The target is a tautomerase cis-CaaD-like domain-containing protein from the fungal group leotiomyceta, and the sequence here may be just one domain of it. Its site is a helical surface that mixes hydrophobic and charged side chains.

Target sequence: MPLYDVEHVTPLDSGQQSALANAFTDLHATRFKTPRCFLNVRYTEVSRQVVFRGGKRATYIRVILRTRAGEQRSEELYDEHCRDIVRIWEEIVGKEGEMGLRMVWVLGALTTAVECVALPDPG

The binder is a nanobody of 113 residues, starting as: QVQLQESGGGLVQPGGSLRLSCAASGTFLERFIVGWYRQAPGKERELVASIFREGGTKYAESVEGRFTISRDNVKNTLYLQMNSLKPEDTAMYYCRDIVFNSWGQGTQVTVSS

This is the structural model for those sequences.
């Protein structure tokens, strides 16, 4: 179920893609006790995307982890996970010029939906 | 917990060879990116060689053609074959699991005439 969405402007070769996908999968499966088969990694080449950072035109590479934020997982644990993702990226891809990973986000899917229509028998 | 133990270091003359070993316990090395690093006195640790889960390898420019990294998945052991050793190869050599940032205690390699 977790998805690692890798957005990059610089081409990644197939060897780099495989190495990153397996490393992210191994890190996640071990840290969060998730079966490997639930882990997905997707690469999106975004060179035509218009991006601004601090009001200035920018290019960058980011990893977005889409997962559930469990009540038993602290922000510190996710911060450590993000730092490990950066370290893995640097070992496999590097940090030359603008090739470095600029951001890692963890987005939890928290869904609560409430019908906003008055009900006949309020609890 | 991942535990890594290096061995095979020692004193060798220039032009000689050594084979370093790194035995792993608590995990399987085939699942991770693993490598050898070295640290000479007064210097930062530097990458020597890495082997990826799929078997691809990466070498520091200073050792390419002389050193060979390999992994024996049955023995759960990482190797570094070092040939044509030079005095500048003198350092403490460490194995490392990059995914969890685990390090061994190191083995000393000294190349001296």
């Amino acid at each position: 179920m977790p998805l690692y969405d890798v957005e990059h402007v610089t081409p990644l070769d197939s060897g780099q893609q495989s190495a990153l996908a397996n490393a992210f999968t191994d890190l996640h499966a071990t840290r969060f006790k998730t079966p490997r088969c639930f882990l997905n990694v997707r690469y999106t080449e975004v060179s035509r995307q218009v991006v601004f950072r601090g009001g200035k035109r920018a290019t960058y590479i980011r990893v977005i982890l889409r997962t559930r934020a469990g009540e038993q997982r602290s922000e510190e644990l996710y911060d450590e996970h993000c730092r490990d993702i950066v370290r893995i990226w640097e070992e496999i891809v590097g940090k030359e010029g603008e090739m470095g990973l600029r951001m890692v986000w963890v987005l939890g899917a928290l869904t609560t939906a409430v019908e906003c229509v008055a009900l006949p028998d309020p609890g | 917990q991942v535990q890594l133990q290096e061995s095979g270091g020692g004193l060798v003359q220039p032009g000689g060879s050594l084979r370093l070993s790194c035995a792993a316990s608590g995990t399987f090395l085939e699942r991770f990116i693993v490598g050898w690093y070295r640290q000479a006195p007064g210097k930062e640790r530097e990458l020597v060689a890495s082997i990826f889960r799929e078997g691809g390898t990466k070498y520091a420019e200073s050792v390419e053609g002389r050193f060979t990294i390999s992994r024996d998945n049955v023995k759960n052991t990482l190797y570094l074959q070092m040939n044509s050793l030079k005095p500048e190869d003198t350092a403490m050599y460490y194995c490392r699991d990059i995914v969890f940032n685990s390090w061994g205690q190191g083995t000393q390699v000294t190349v001296s005439s």

Nothing here has been measured: all structures and binding outcomes are computed predictions. Residues are numbered sequentially along each chain, without an antibody numbering scheme. Each design is made from, and compared with, the best design so far, initially the starting nanobody.

Per the model, F32W with R96L probably impairs recognition of the target. Binder Phe32 in CDR1 rests against target Asp26, while binder Arg96 in CDR3 forms a salt bridge with target Glu91, close to the like-charged target Arg87. The variant cannot be placed reliably on the target. Leucine would remove the attraction along with the repulsion, but the larger tryptophan could also be responsible.

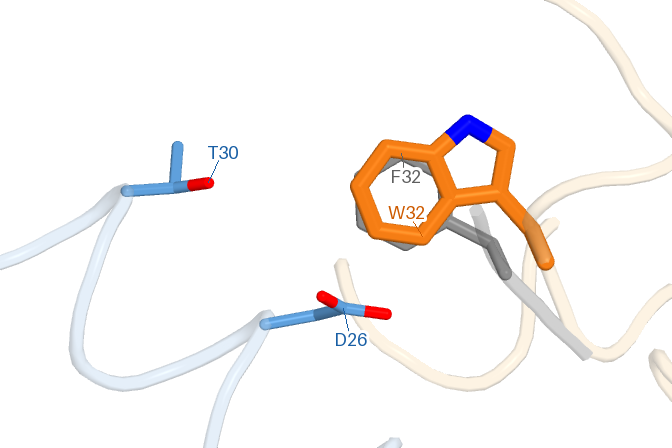
F32W beside target Asp26 and Thr30, with the old side chain gray, the new one orange and target residues blue. Throughout, dashed lines are the polar contacts of just the one model drawn; the text counts only contacts that most of the models share.

For the R53S variant, predicted binding is about the same, and the substitution is not kept. Binder Arg53 in CDR2 lies against target Asn22 and pairs with Asp26, but sits near the target's positive Arg36. Serine instead hydrogen-bonds to Asn22, and binder Arg31 now approaches Arg36. These gains and losses may roughly cancel.

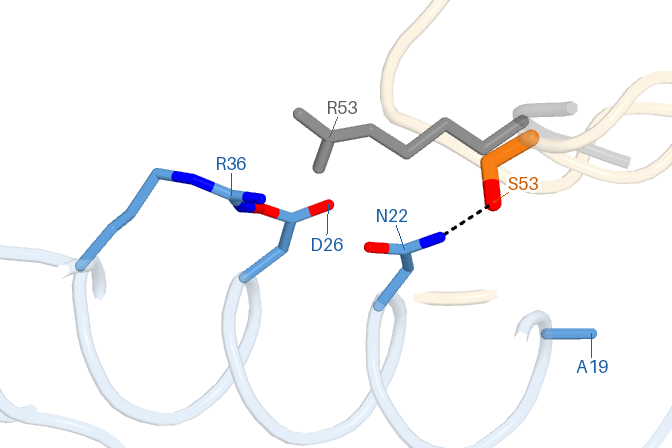
R53S with target Ala19, Asn22, Asp26 and Arg36.

The K58Y and N101S form of the binder is predicted to grip the target less tightly. Binder Lys58 in CDR2 only grazes target Glu91, and binder Asn101 in CDR3 leans on target Arg87. No dependable complex emerges for the variant, so losing a positive charge near Glu91 and shortening residue 101 both remain possible causes.

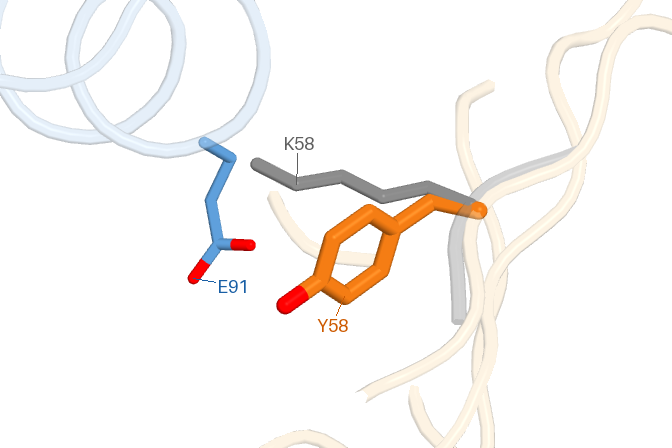
K58Y near target Glu91, with the variant overlaid on the earlier design's pose.

Under the F32K variant, interaction with the target is expected to be disfavoured. A lysine might seem a natural partner for target Asp26, which the binder's phenylalanine touches, yet the variant finds no convincing placement. Since this substitution comes alone, it suggests that the ring offers packing or loop support that a flexible, charged chain cannot replace.

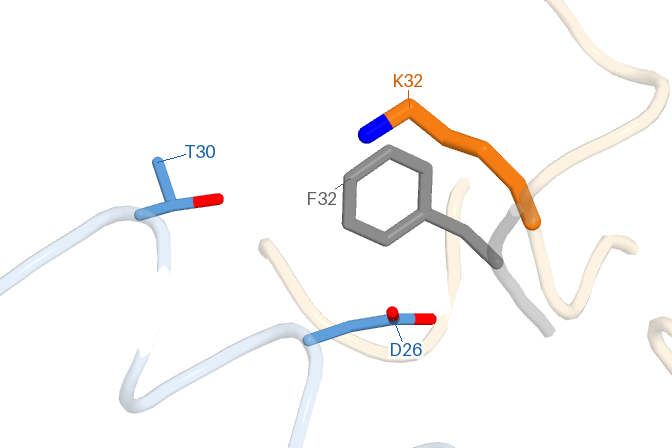
F32K beside target Asp26 and Thr30.

F52Y with E54D is roughly binding-neutral in the prediction, and neither substitution is carried forward. In the binder's CDR2, Tyr52 covers target Ala19 as phenylalanine does. The shorter Asp54 loses the hydrogen bonds that Glu54 makes to target Ser18 and Asn22, so those bonds appear dispensable in this setting.

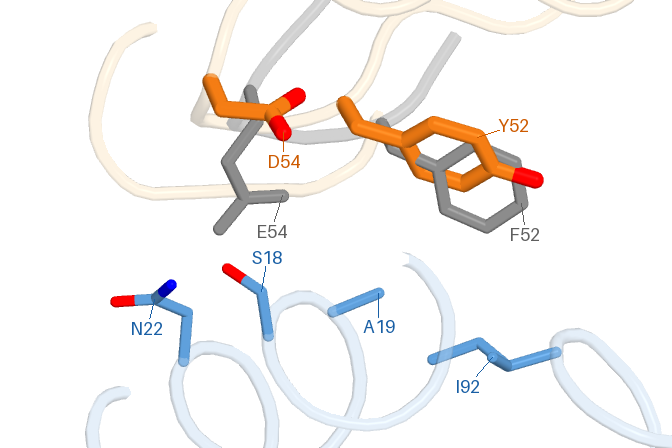
E54D and F52Y with target Ser18, Ala19, Asn22 and Ile92.

Were the binder to take on I33R and I98P, the predicted result would be a loss of binding. Binder Ile33 in CDR1 meets target Ile92, while binder Ile98 in CDR3 touches target Glu91 and makes a backbone hydrogen bond to Arg87. The new arrangement is uncertain. Arginine may suit the hydrophobic contact poorly, and proline may distort the backbone.

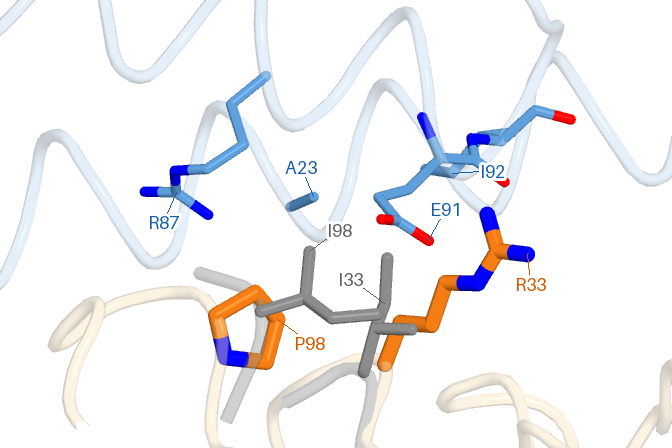
I33R and I98P overlaid on the earlier pose, with target Ala23, Arg87, Glu91 and Ile92.

According to the model, I33M with I98D probably weakens recognition of the target. The same two binder isoleucines are replaced, again without a trustworthy bound structure. Aspartate would bring negative charge beside target Glu91, a plausible penalty, although the flexible methionine next to target Ile92 may contribute.

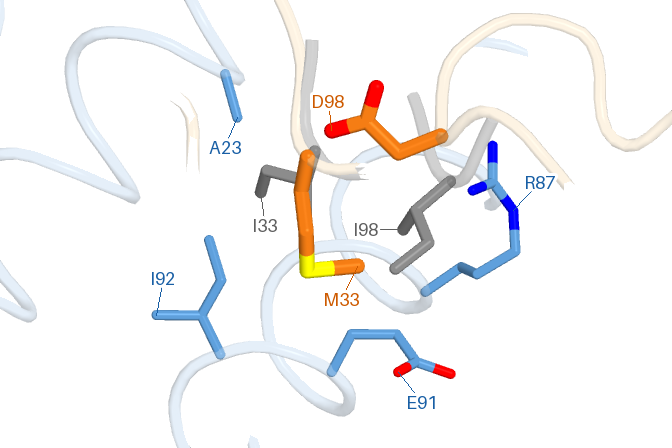
I98D and I33M overlaid on the earlier pose, with target Ala23, Arg87, Glu91 and Ile92.

For the R53K and V99I variant, the modelled interface binds worse. Binder Val99 in CDR3 sits against target Ala23 and Leu27, with a backbone hydrogen bond to Arg87, and binder Arg53 pairs with target Asp26. Both substitutions preserve the general chemistry, and with no reliable placement of the variant, the contacts do not explain the loss.

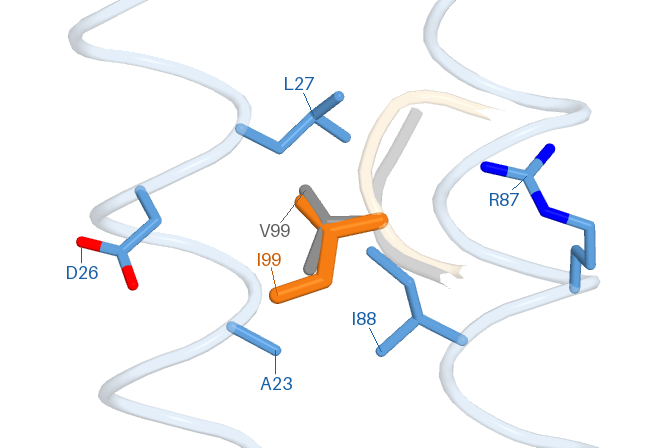
V99I among target Ala23, Asp26, Leu27, Arg87 and Ile88.

The E54L and N101G form is expected to hold the target less tightly, and its bound geometry is unresolved. Leucine cannot make the side-chain hydrogen bonds of binder Glu54 to target Ser18 and Asn22, though their loss is tolerated in the earlier aspartate design. A greasy group in this polar spot may be costly, or glycine may give up useful packing on target Arg87.

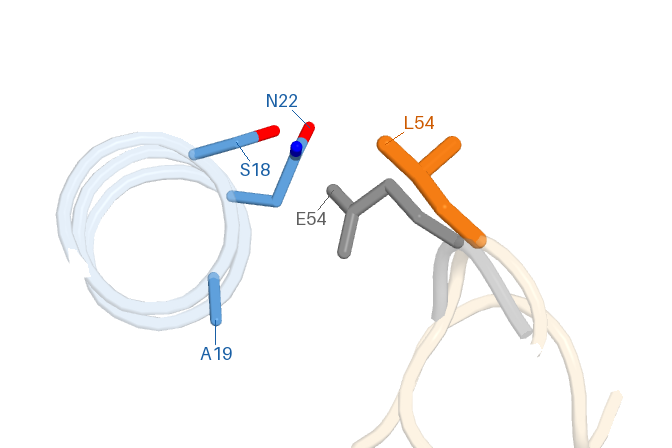
E54L overlaid on the earlier pose, near target Ser18, Ala19 and Asn22.

With V99I and N101S, interaction with the target is predicted to be disfavoured. Both original binder residues contact target Arg87, and the new contacts cannot be assigned with confidence. Every design that replaces Asn101 fares worse, which hints that its packing matters, although it is never changed alone.

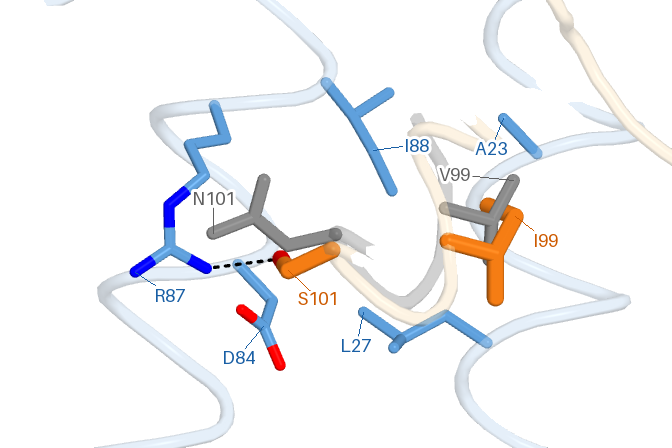
V99I and N101S with target Ala23, Leu27, Asp84, Arg87 and Ile88.

I33F with V99I is a predicted gain for binding, and this becomes the best design so far. Binder Phe33 reaches target Glu91 as well as Ile92, while binder Ile99 retains valine's contacts with target Ala23, Leu27 and Arg87. Elsewhere in the binder, Arg53 settles against target Asp26, Lys58 hydrogen-bonds to the backbone of target Glu91, and Glu54 loses its bond to target Ser18. The broad ring plausibly fills the interface better. V99I also appears in two poorer designs, so its partner seems to matter, but neither substitution is tested alone.

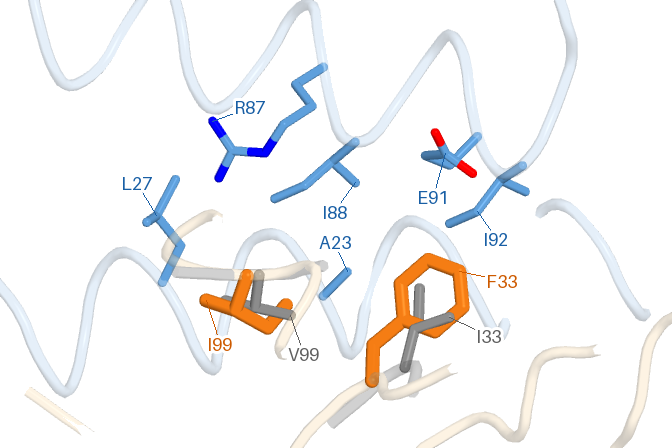
V99I and I33F with target Ala23, Leu27, Arg87, Ile88, Glu91 and Ile92.

Were this binder to take on S50F, the computed result would be a large loss of binding. Binder Ser50 in CDR2 has no consistent contact with the target, and the variant yields no credible complex. A bulky ring here may crowd neighbouring binder residues that do form the interface.

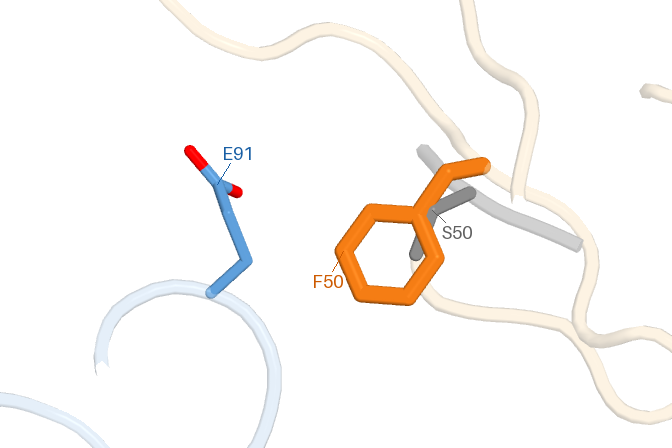
S50F near target Glu91.

Per the model, I98V probably enhances recognition of the target, and it is carried forward. Binder Val98 keeps both the backbone hydrogen bond to target Arg87 and the packing against Glu91, while neighbouring binder Ile99 gains contact with target Asp26. Trimming one carbon may let CDR3 seat itself better against the helices.

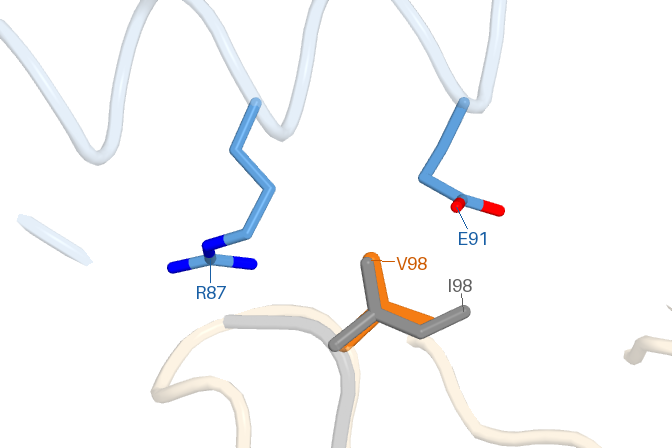
I98V beside target Arg87 and Glu91.

For the F28L and F100L variant, the interface is predicted to bind better, and both substitutions are kept. Binder residue 28 in CDR1 makes no lasting target contact in either form. In CDR3, Phe100 touches target Leu27 and Thr30, whereas Leu100 touches only Thr30. The contacts do not account for this improvement.

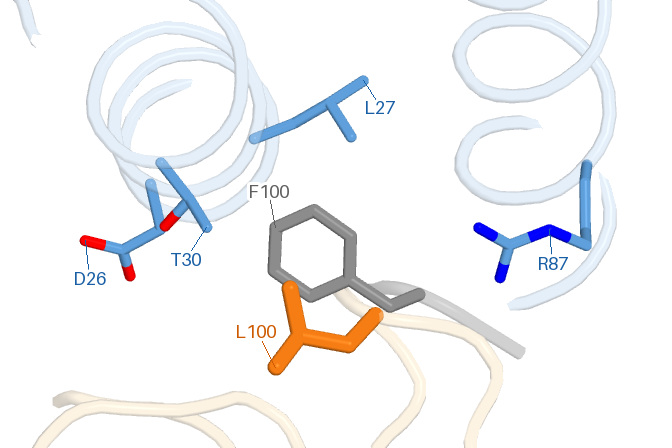
F100L with target Asp26, Leu27, Thr30 and Arg87.

The R53Y and K58R form is predicted to grip the target far less tightly. By now binder Arg53 lies along target Asn22, Asp26 and Arg36, retaining its salt bridge to Asp26, and binder Lys58 bonds to the backbone of target Glu91. The variant has no well-defined placement. Since serine is tolerated at 53 in the starting design, lost charge may not be the whole explanation: the rigid ring may fit badly, or Arg58 may disturb the backbone bond.

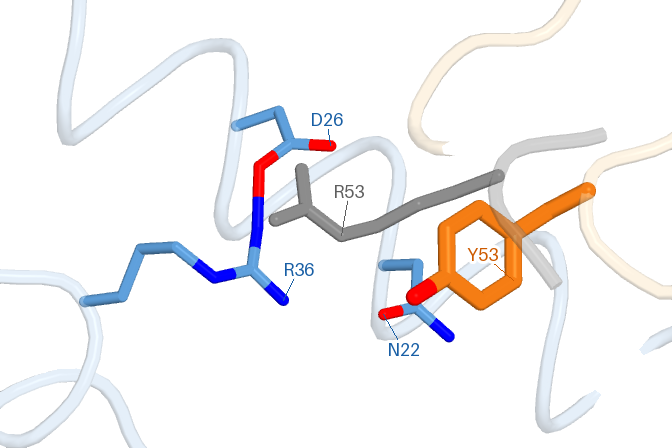
R53Y with target Asn22, Asp26 and Arg36.

Under the R31L and E54D variant, interaction with the target is expected to be favoured, and both substitutions are kept. Binder Arg31 in CDR1 just brushes target Asp26, and Leu31 makes no stable contact. Binder Asp54 hydrogen-bonds to target Ser18, where Glu54 only skims Ser18 and Asn22, and binder Phe33 gains contact with target Ala23. E54D makes no such bond in its earlier pairing with F52Y, so the gain may depend on the surrounding substitutions or come from R31L.

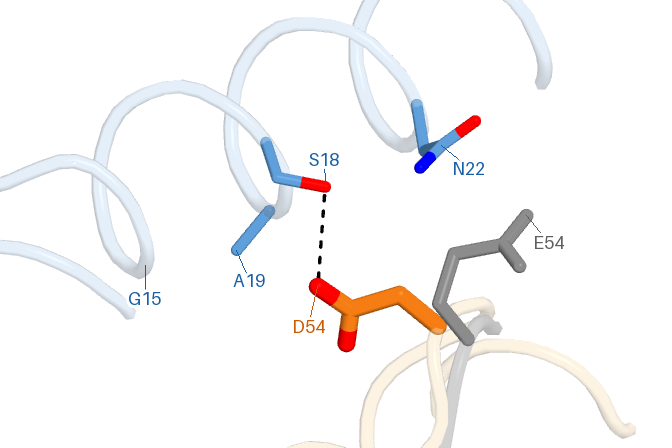
E54D with target Gly15, Ser18, Ala19 and Asn22.

This last design is the best overall, carrying F28L, R31L, I33F, E54D, I98V, V99I and F100L. Its predicted binding is far better than that of the starting nanobody, though confidence in the modelled interface is moderate.

Final sequence: QVQLQESGGGLVQPGGSLRLSCAASGTLLELFFVGWYRQAPGKERELVASIFRDGGTKYAESVEGRFTISRDNVKNTLYLQMNSLKPEDTAMYYCRDVILNSWGQGTQVTVSS

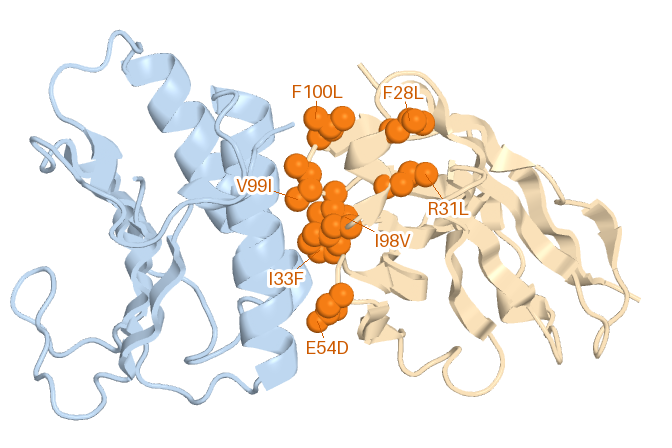
The whole final complex, with the target pale blue, the binder pale orange and side chains that differ from the start as orange spheres.

Against this target, the predictions favour hydrophobic packing bordered by polar contacts. The binder's aromatic Phe33 spans target Ala23, Glu91 and Ile92, its branched Ile99 covers target Ala23, Asp26 and Leu27, and an aromatic ring at binder position 52 rests on target Ala19. A compact valine is preferred at binder position 98, which joins Ile99 in backbone hydrogen bonding to target Arg87.

Around this core, the favoured binder meets target Glu91 with hydrogen bonds from framework Tyr37 and from Lys58, and with a salt bridge from Arg96. It also offers Arg53 to target Asp26, Asp54 to target Ser18 and Asn101 to target Arg87. The predictions argue most directly against a bulky ring at binder position 50 and lysine at 32. With less certainty, because these substitutions come in pairs, they also discourage arginine or methionine at 33, tyrosine at 53, leucine at 54 or 96, proline or aspartate at 98, and a smaller residue at 101.